Scientist: Which surface does the binder cover on our target, the Tfx family DNA-binding protein from Nitrososphaerota?

The target sequence is MKRWGLLTEKQMKVLQLRRKGLSYREIAKLFKTTEENIYILERRALTNIQKARKTIEALKLMDMAVELKIPRGVKLSNVPAKIYRVADKHKIKLNFNYVELLQEIADKAGDKLGNKMILKDITVYIFWDGSITVERSHSLKHKYWGKSYSTCFTPDTCWSTGYRKISARKT

The starting minibinder, 83 residues long, is SDEEAEDFKRLKAIFKSLKAQLRRAAGMSRRDRRRMLRALLRQLAQLNGPDNPVFQIILQIMQRAVRRRLAAADADDDDDDDH

Folding the sequences together gives this model.
């Protein structure tokens, strides 16, 4: 989950461009820098992603995070009940009522969510402090991408900021 | 590393102790509960944890959980002033 890593906007952009097939040389031209700098940015981004994954695993081992997978086809109206049930089983008092939970899921799940049901499998993490997060899609089509910091469970500074979504089709 | 494993063991012990203390606080008077919760926050803030971002996130989750309980206790005090 990229939201647990300390990714800068440059690091995120480099990963996205590499995933689209651009070479280090092509990205270096876009950033007006060297291929070596692009390689370093990519290596740091991948390291931070692995640190985020290790953080989630550590929290799970300490019983400070619970993973809940919600499969495609589940009615959206049933999702809060599933989350409450899991939180209650693990003695976690959630920070959200029903309406707030739906809003958090909608804000964080992006294009995995339809009007009435889950369109693609999603993973929800429930944390011991009563916060939640939803594993983000790699899609750039999330309509609230530029406001991802408001959906973070991180401290007041929200150090895992998203960046303004750029229409990939126009570039 | 052996140092990371030892630090993780320490954090796990701290978390276990914190859970027990929070359970006891729930049975206290509002005044004693607030006092204990503030003391817990001071203890967590003074921990010399490693410069590992994972351990810092774990500590932050503990701190936020205590802060939320303290905020709930403060809200109850406001309700008692209506008489």
């Amino acid at each position: 989950m990229k939201r647990w890593g300390l990714l800068t906007e440059k690091q995120m952009k480099v990963l996205q461009l590499r995933r689209k097939g651009l070479s280090y040389r092509e990205i270096a031209k876009l950033f007006k820098t060297t291929e070596e700098n692009i390689y370093i940015l990519e290596r740091r981004a991948l390291t931070n992603i692995q640190k985020a994954r290790k953080t989630i695993e550590a929290l799970k081992l300490m019983d400070m995070a619970v993973e809940l997978k919600i499969p495609r086809g589940v009615k959206l109206s049933n999702v809060p009940a599933k989350i409450y049930r899991v939180a209650d089983k693990h003695k976690i008092k959630l920070n959200f009522n029903y309406v707030e939970l739906l809003q958090e899921i909608a804000d964080k799940a992006g294009d995995k969510l339809g009007n009435k049901m889950i369109l693609k499998d999603i993973t929800v993490y429930i944390f011991w402090d009563g916060s939640i997060t939803v594993e983000r899609s790699h899609s750039l089509k999330h309509k609230y991408w530029g406001k991802s910091y408001s959906t973070c469970f991180t401290p007041d500074t929200c150090w895992s900021t998203g960046y303004r979504k750029i229409s990939a089709r126009k570039t | 590393s052996d140092e990371e494993a030892e630090d993780f063991k320490r954090l796990k012990a701290i978390f276990k102790s914190l859970k027990a203390q929070l359970r006891r606080a729930a049975g206290m008077s509002r005044r004693d509960r607030r006092r204990m919760l503030r003391a817990l926050l001071r203890q967590l803030a003074q921990l010399n944890g490693p410069d590992n971002p994972v351990f810092q996130i774990i500590l932050q989750i503990m701190q936020r959980a205590v802060r939320r309980r303290l905020a709930a206790a403060d809200a109850d005090d406001d309700d008692d002033d209506d008489h």

Colleague: Its first and third helices lie across a largely hydrophobic helical face and neighbouring loops, with charged residues around the rim. All structures and outcomes here are computed rather than measured, so real binding may differ.

Scientist: What happens with F8W/L18Y/L22V/R64Y, spread over those two helices?

Colleague: Predicted binding is greatly reduced, and the starting design remains the parent sequence. Originally, binder Phe8 rests on target Ala58, Leu61 and Met62, both leucines meet target Trp128, and Arg64 forms a salt bridge with target Asp129. The altered binder cannot be placed reliably, and no single replacement can be blamed.

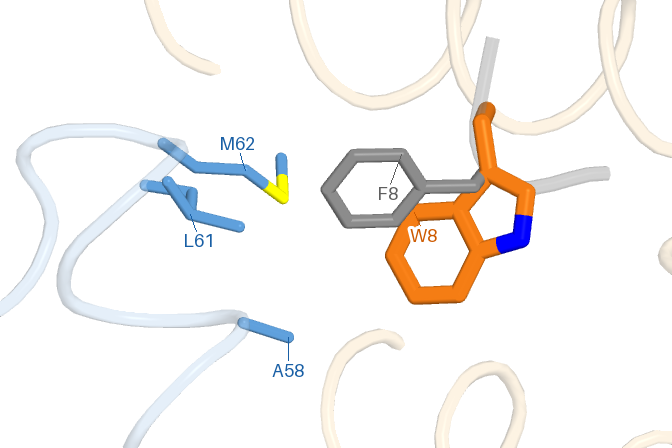
F8W beside target Ala58, Leu61 and Met62, with the old side chain gray, the new one orange and target residues blue. Dashes in these pictures mark polar contacts in a single prediction; the description keeps to bonds found in a majority of the models.

Scientist: And I57V, in the third helix?

Colleague: Predicted binding is improved, making this the parent sequence. Isoleucine touches target Trp4, Thr55 and Trp159, while valine, one carbon smaller, keeps Trp4 and Thr55. The shorter branched side chain may fit more comfortably, though the contacts alone don't explain the gain.

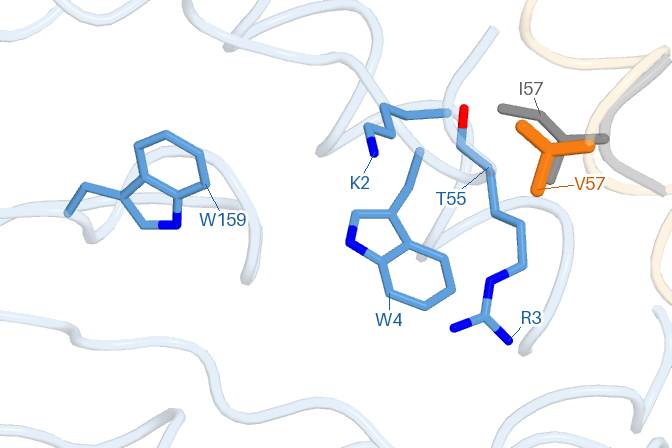
I57V with target Trp4, Thr55 and Trp159.

Scientist: What about R68I, further along that helix?

Colleague: Predicted binding is essentially unchanged, so arginine stays. It hydrogen-bonds to target Asn95 and the backbone of Lys93 and Asp129. Isoleucine's side chain cannot do that and only grazes Asn95 and Asp129. The binder also shifts, which might offset the loss.

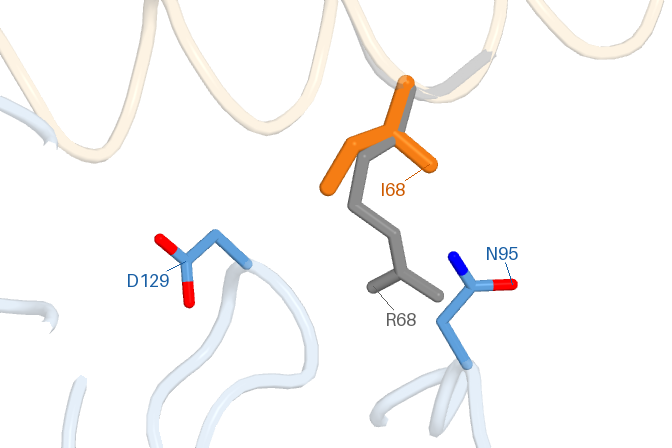
R68I near target Asn95 and Asp129, with the old binder overlaid on the new pose.

Scientist: How does A65G fare, also in the third helix?

Colleague: Predicted affinity is higher, and the replacement joins the parent sequence. Alanine sits against target Trp128 and Asp129, which glycine hardly reaches. Binder Val66 and Arg69 now meet Trp128, although Lys19 leaves it, and Arg69 hydrogen-bonds to the backbone of target Lys91. Glycine usually costs helix stability, but removing the methyl group may let its neighbours settle closer.

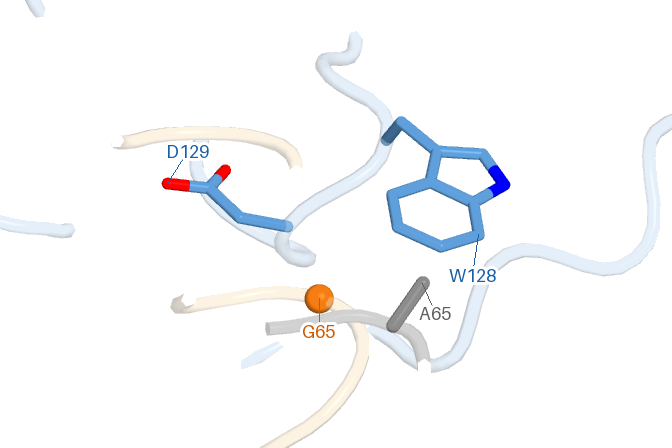
A65G beside target Trp128 and Asp129.

Scientist: What does M62Q do, a turn earlier?

Colleague: It sharply reduces predicted binding and is dropped. The binder's Met62 lies against target Met64, whereas glutamine leaves no dependable arrangement of the complex. The two side chains are similar in size, so the likely problem is a polar amide in a greasy environment.

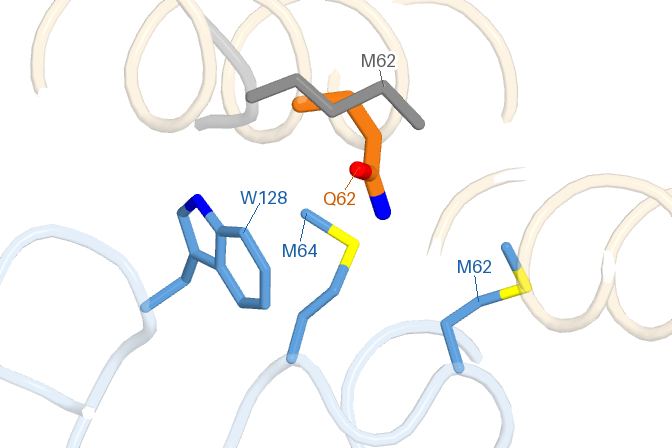
Binder M62Q with target Met62, Met64 and Trp128.

Scientist: And F15K, in the first helix?

Colleague: Predicted affinity is lower, so phenylalanine stays. Its ring lies on target Met64 and Trp128. Lysine touches target Met62 and Met64 and hydrogen-bonds to the Met62 backbone, but misses Trp128. Binder Ile58, Val66 and Arg69 also lose contacts, while Arg68 gains one. New hydrogen bonds apparently cannot make up for the aromatic packing.

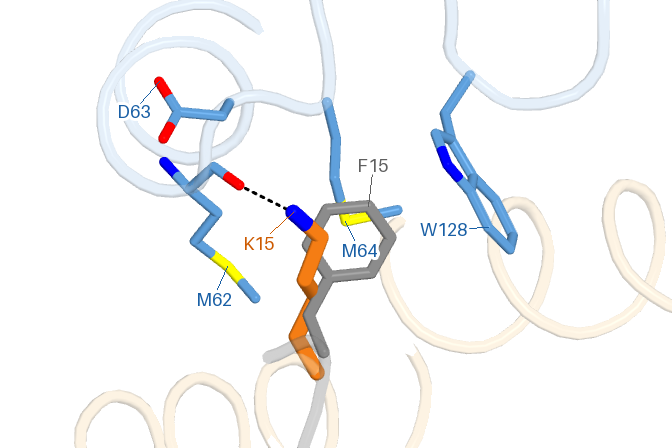
F15K among target Met62, Asp63, Met64 and Trp128.

Scientist: What about reversing a third-helix charge with R64E?

Colleague: That leaves predicted binding about the same, and it isn't kept. Glutamate still lies against target Asp129, without the salt bridge. Binder Arg68 gains hydrogen bonds to the backbone of target Lys93 and Asp129, while binder Ala72 loses touch with Lys93. The bridge may contribute little, or those bonds may compensate.

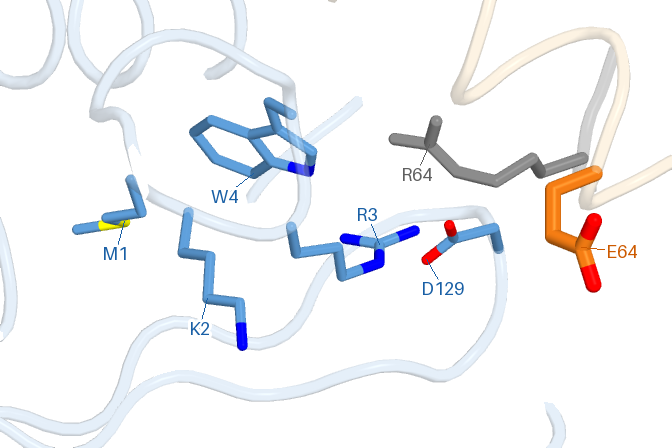
R64E near target Arg3, Trp4 and Asp129.

Scientist: And R68K, which preserves the charge?

Colleague: Predicted binding is effectively unchanged, and the parent sequence stands. Here arginine hydrogen-bonds to target Asn95 and the Leu94 backbone. Lysine keeps the Asn95 bond and switches to the backbone of target Lys93, resting against that residue as binder Ala72 leaves it. This looks like an even trade between flexible donors.

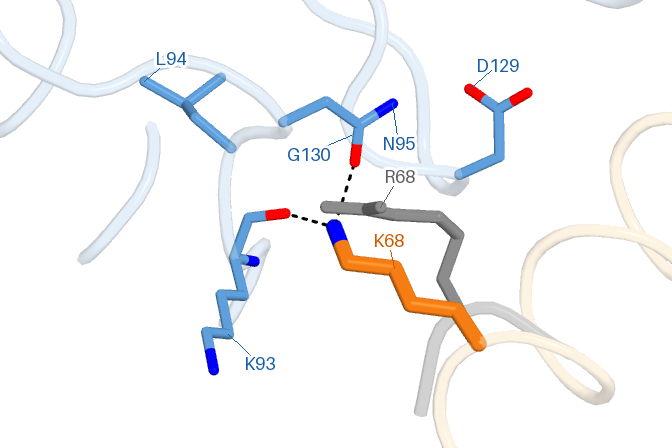
R68K with target Lys93, Leu94 and Asn95.

Scientist: How does the design K19R/P53E/A72D/D74L do, with one replacement in the first helix and three in the third?

Colleague: Predicted binding is improved, and all four enter the parent sequence. Binder Lys19 has no steady partner, but Arg19 forms a salt bridge with target Asp63. Where Pro53 only brushes target Lys51, Glu53 pairs with its charge and lies against target Arg3. Asp72 turns alanine's simple contact with target Lys93 into a salt bridge. Position 74 has no lasting contact either way. Matching the rim's charges plausibly helps, but no replacement can be credited separately.

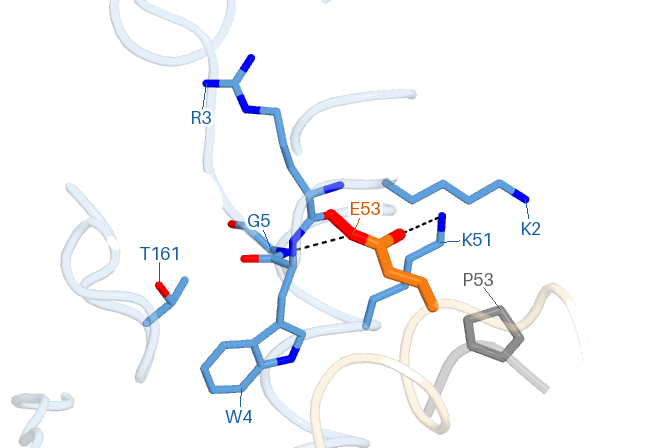
P53E near target Arg3 and Lys51.

Scientist: What does R68N do in this background?

Colleague: Predicted affinity holds level, so arginine remains. The shorter, neutral asparagine keeps the hydrogen bond to target Asn95, gives up Lys93 and Leu94, and bonds to the Asp129 backbone. Positive charge seems unnecessary here.

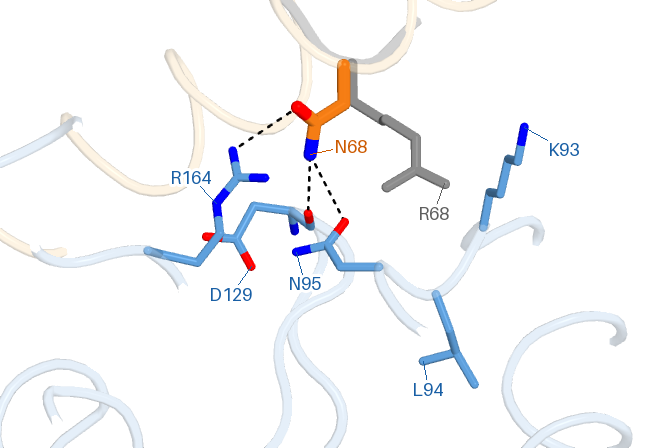
R68N with target Lys93, Leu94, Asn95 and Asp129.

Scientist: And R23D, in the first helix?

Colleague: Predicted binding is about unchanged, and the replacement is left out. Arginine has no stable contact, while aspartate makes a salt bridge with target Lys91. However, the binder shifts and its Arg19 loses the bridge to target Asp63, so gain and loss may cancel.

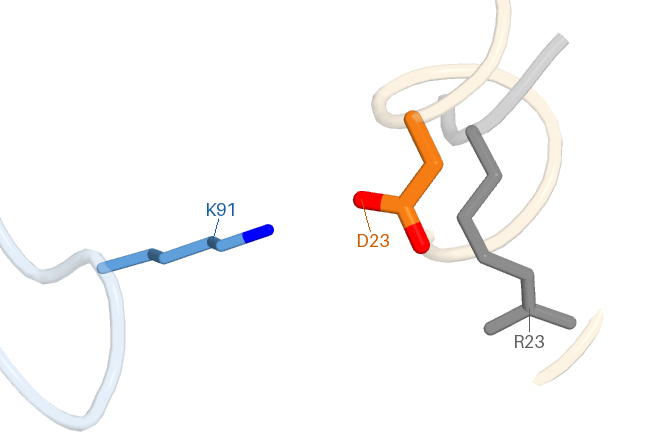
R23D beside target Lys91.

Scientist: What about R67A, in the third helix?

Colleague: There is no real change in predicted binding, and the parent sequence stays. Neither residue engages the target consistently, which probably explains why the long side chain is dispensable.

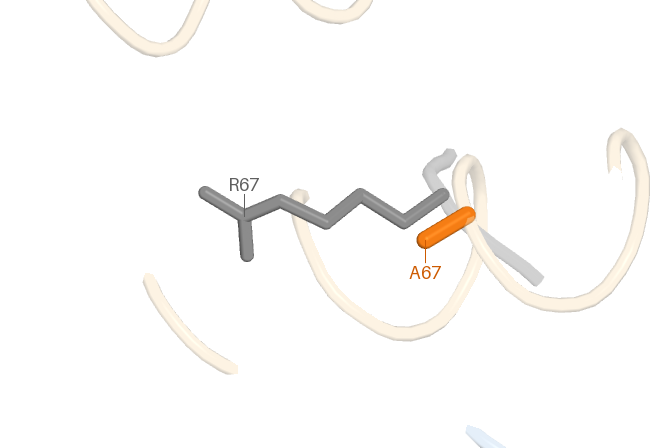
R67A, with no target residue close enough to draw.

Scientist: How about L22V/G49R/D51E/R68N, which includes two loop positions?

Colleague: Predicted affinity is similar, and none is carried forward. Valine preserves leucine's contact with target Trp128, and loop positions 49 and 51 find no steady partner before or after. Asn68 again bonds to target Asn95 and the Asp129 backbone, while binder Phe8 loses target Leu61. L22V is tolerated here, suggesting it does not by itself explain the first design's drop, although the background differs.

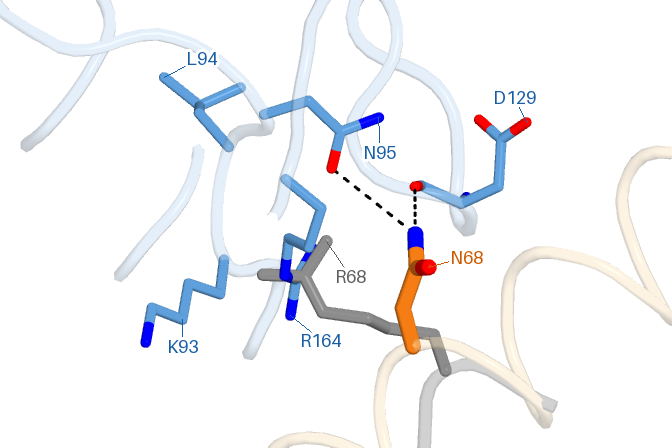
R68N in the combined design, near target Lys93, Asn95 and Asp129.

Scientist: What comes of V54I, early in the third helix?

Colleague: Predicted binding is much the same, so valine is retained. Both side chains touch target Thr55, and isoleucine also reaches target Lys54. Extra contact with a flexible lysine may be worth little.

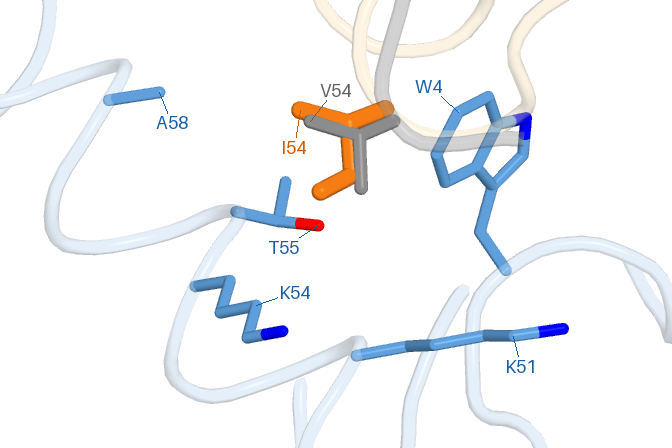
Binder V54I beside target Lys54 and Thr55.

Scientist: And E4F, near the start of the first helix?

Colleague: It leaves predicted affinity about where it was and isn't adopted. Neither glutamate nor phenylalanine holds a target contact, so the ring presumably has nothing to bury itself against.

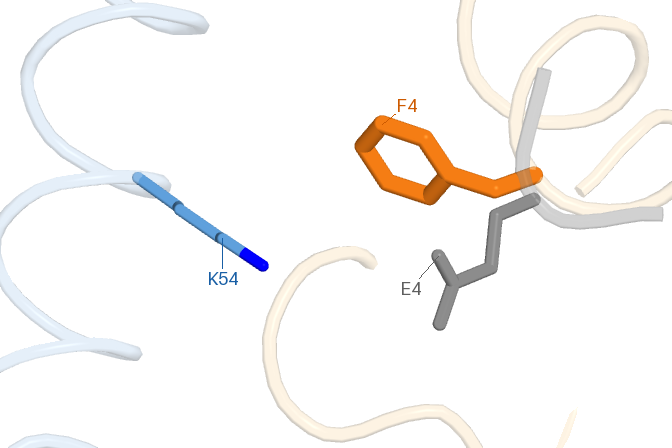
E4F with target Lys54.

Scientist: What does the loop replacement D51E do alone?

Colleague: Predicted binding is practically unchanged, and aspartate stays. Neither acid makes lasting contact with the target. Binder Val54 picks up target Lys54, with no evident benefit.

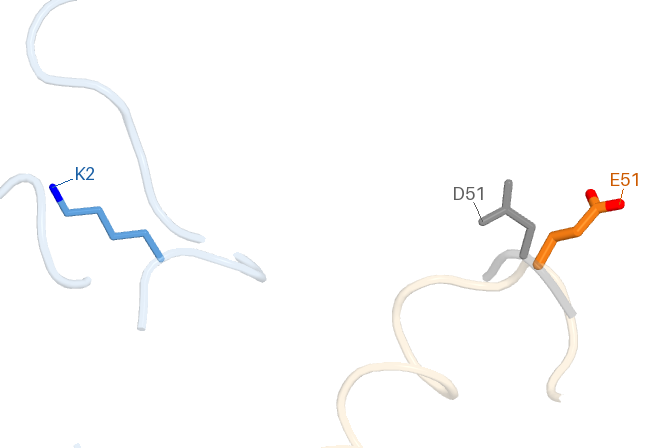
D51E with target Lys2.

Scientist: Which design is best overall?

Colleague: The one carrying K19R/P53E/I57V/A65G/A72D/D74L. Its predicted binding is greatly improved over the start, and its interface is modelled with confidence.

Its sequence is SDEEAEDFKRLKAIFKSLRAQLRRAAGMSRRDRRRMLRALLRQLAQLNGPDNEVFQVILQIMQRGVRRRLADALADDDDDDDH

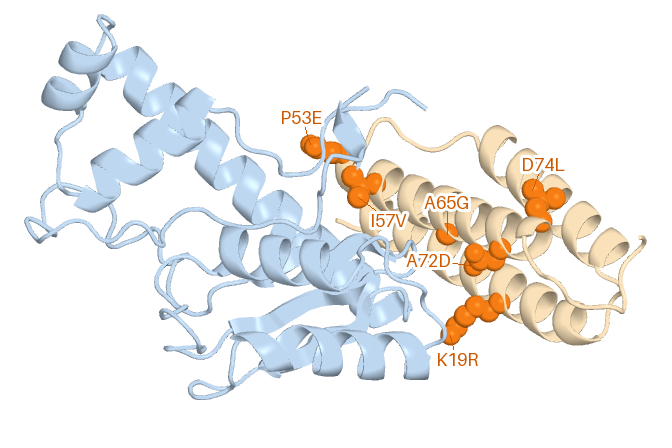
The final complex, with the target pale blue, the binder pale orange and side chains that differ from the start as orange spheres.

Scientist: So what does this target want from a binder?

Colleague: The predictions favor a hydrophobic centre. Binder Phe8, Phe15, Ile58, Ile61 and Met62 cover the target patch from Ala58 to Met64, while Phe15, Leu18, Leu22, Val66 and Arg69 surround target Trp128. Smaller side chains are preferred at two binder positions: valine at 57, against target Trp4 and Thr55, and glycine at 65, facing target Trp128 and Asp129.

At the rim, they favor complementary charges, at least as a group: binder Arg19, Glu53 and Asp72 opposite target Asp63, Lys51 and Lys93. Binder position 68 accepts varied chemistry and 64 tolerates charge reversal, while an added salt bridge or a change away from the interface need not help. They argue against putting charge at 15 or a polar amide at 62, and against combining bulkier aromatics at 8, 18 and 64 with valine at 22.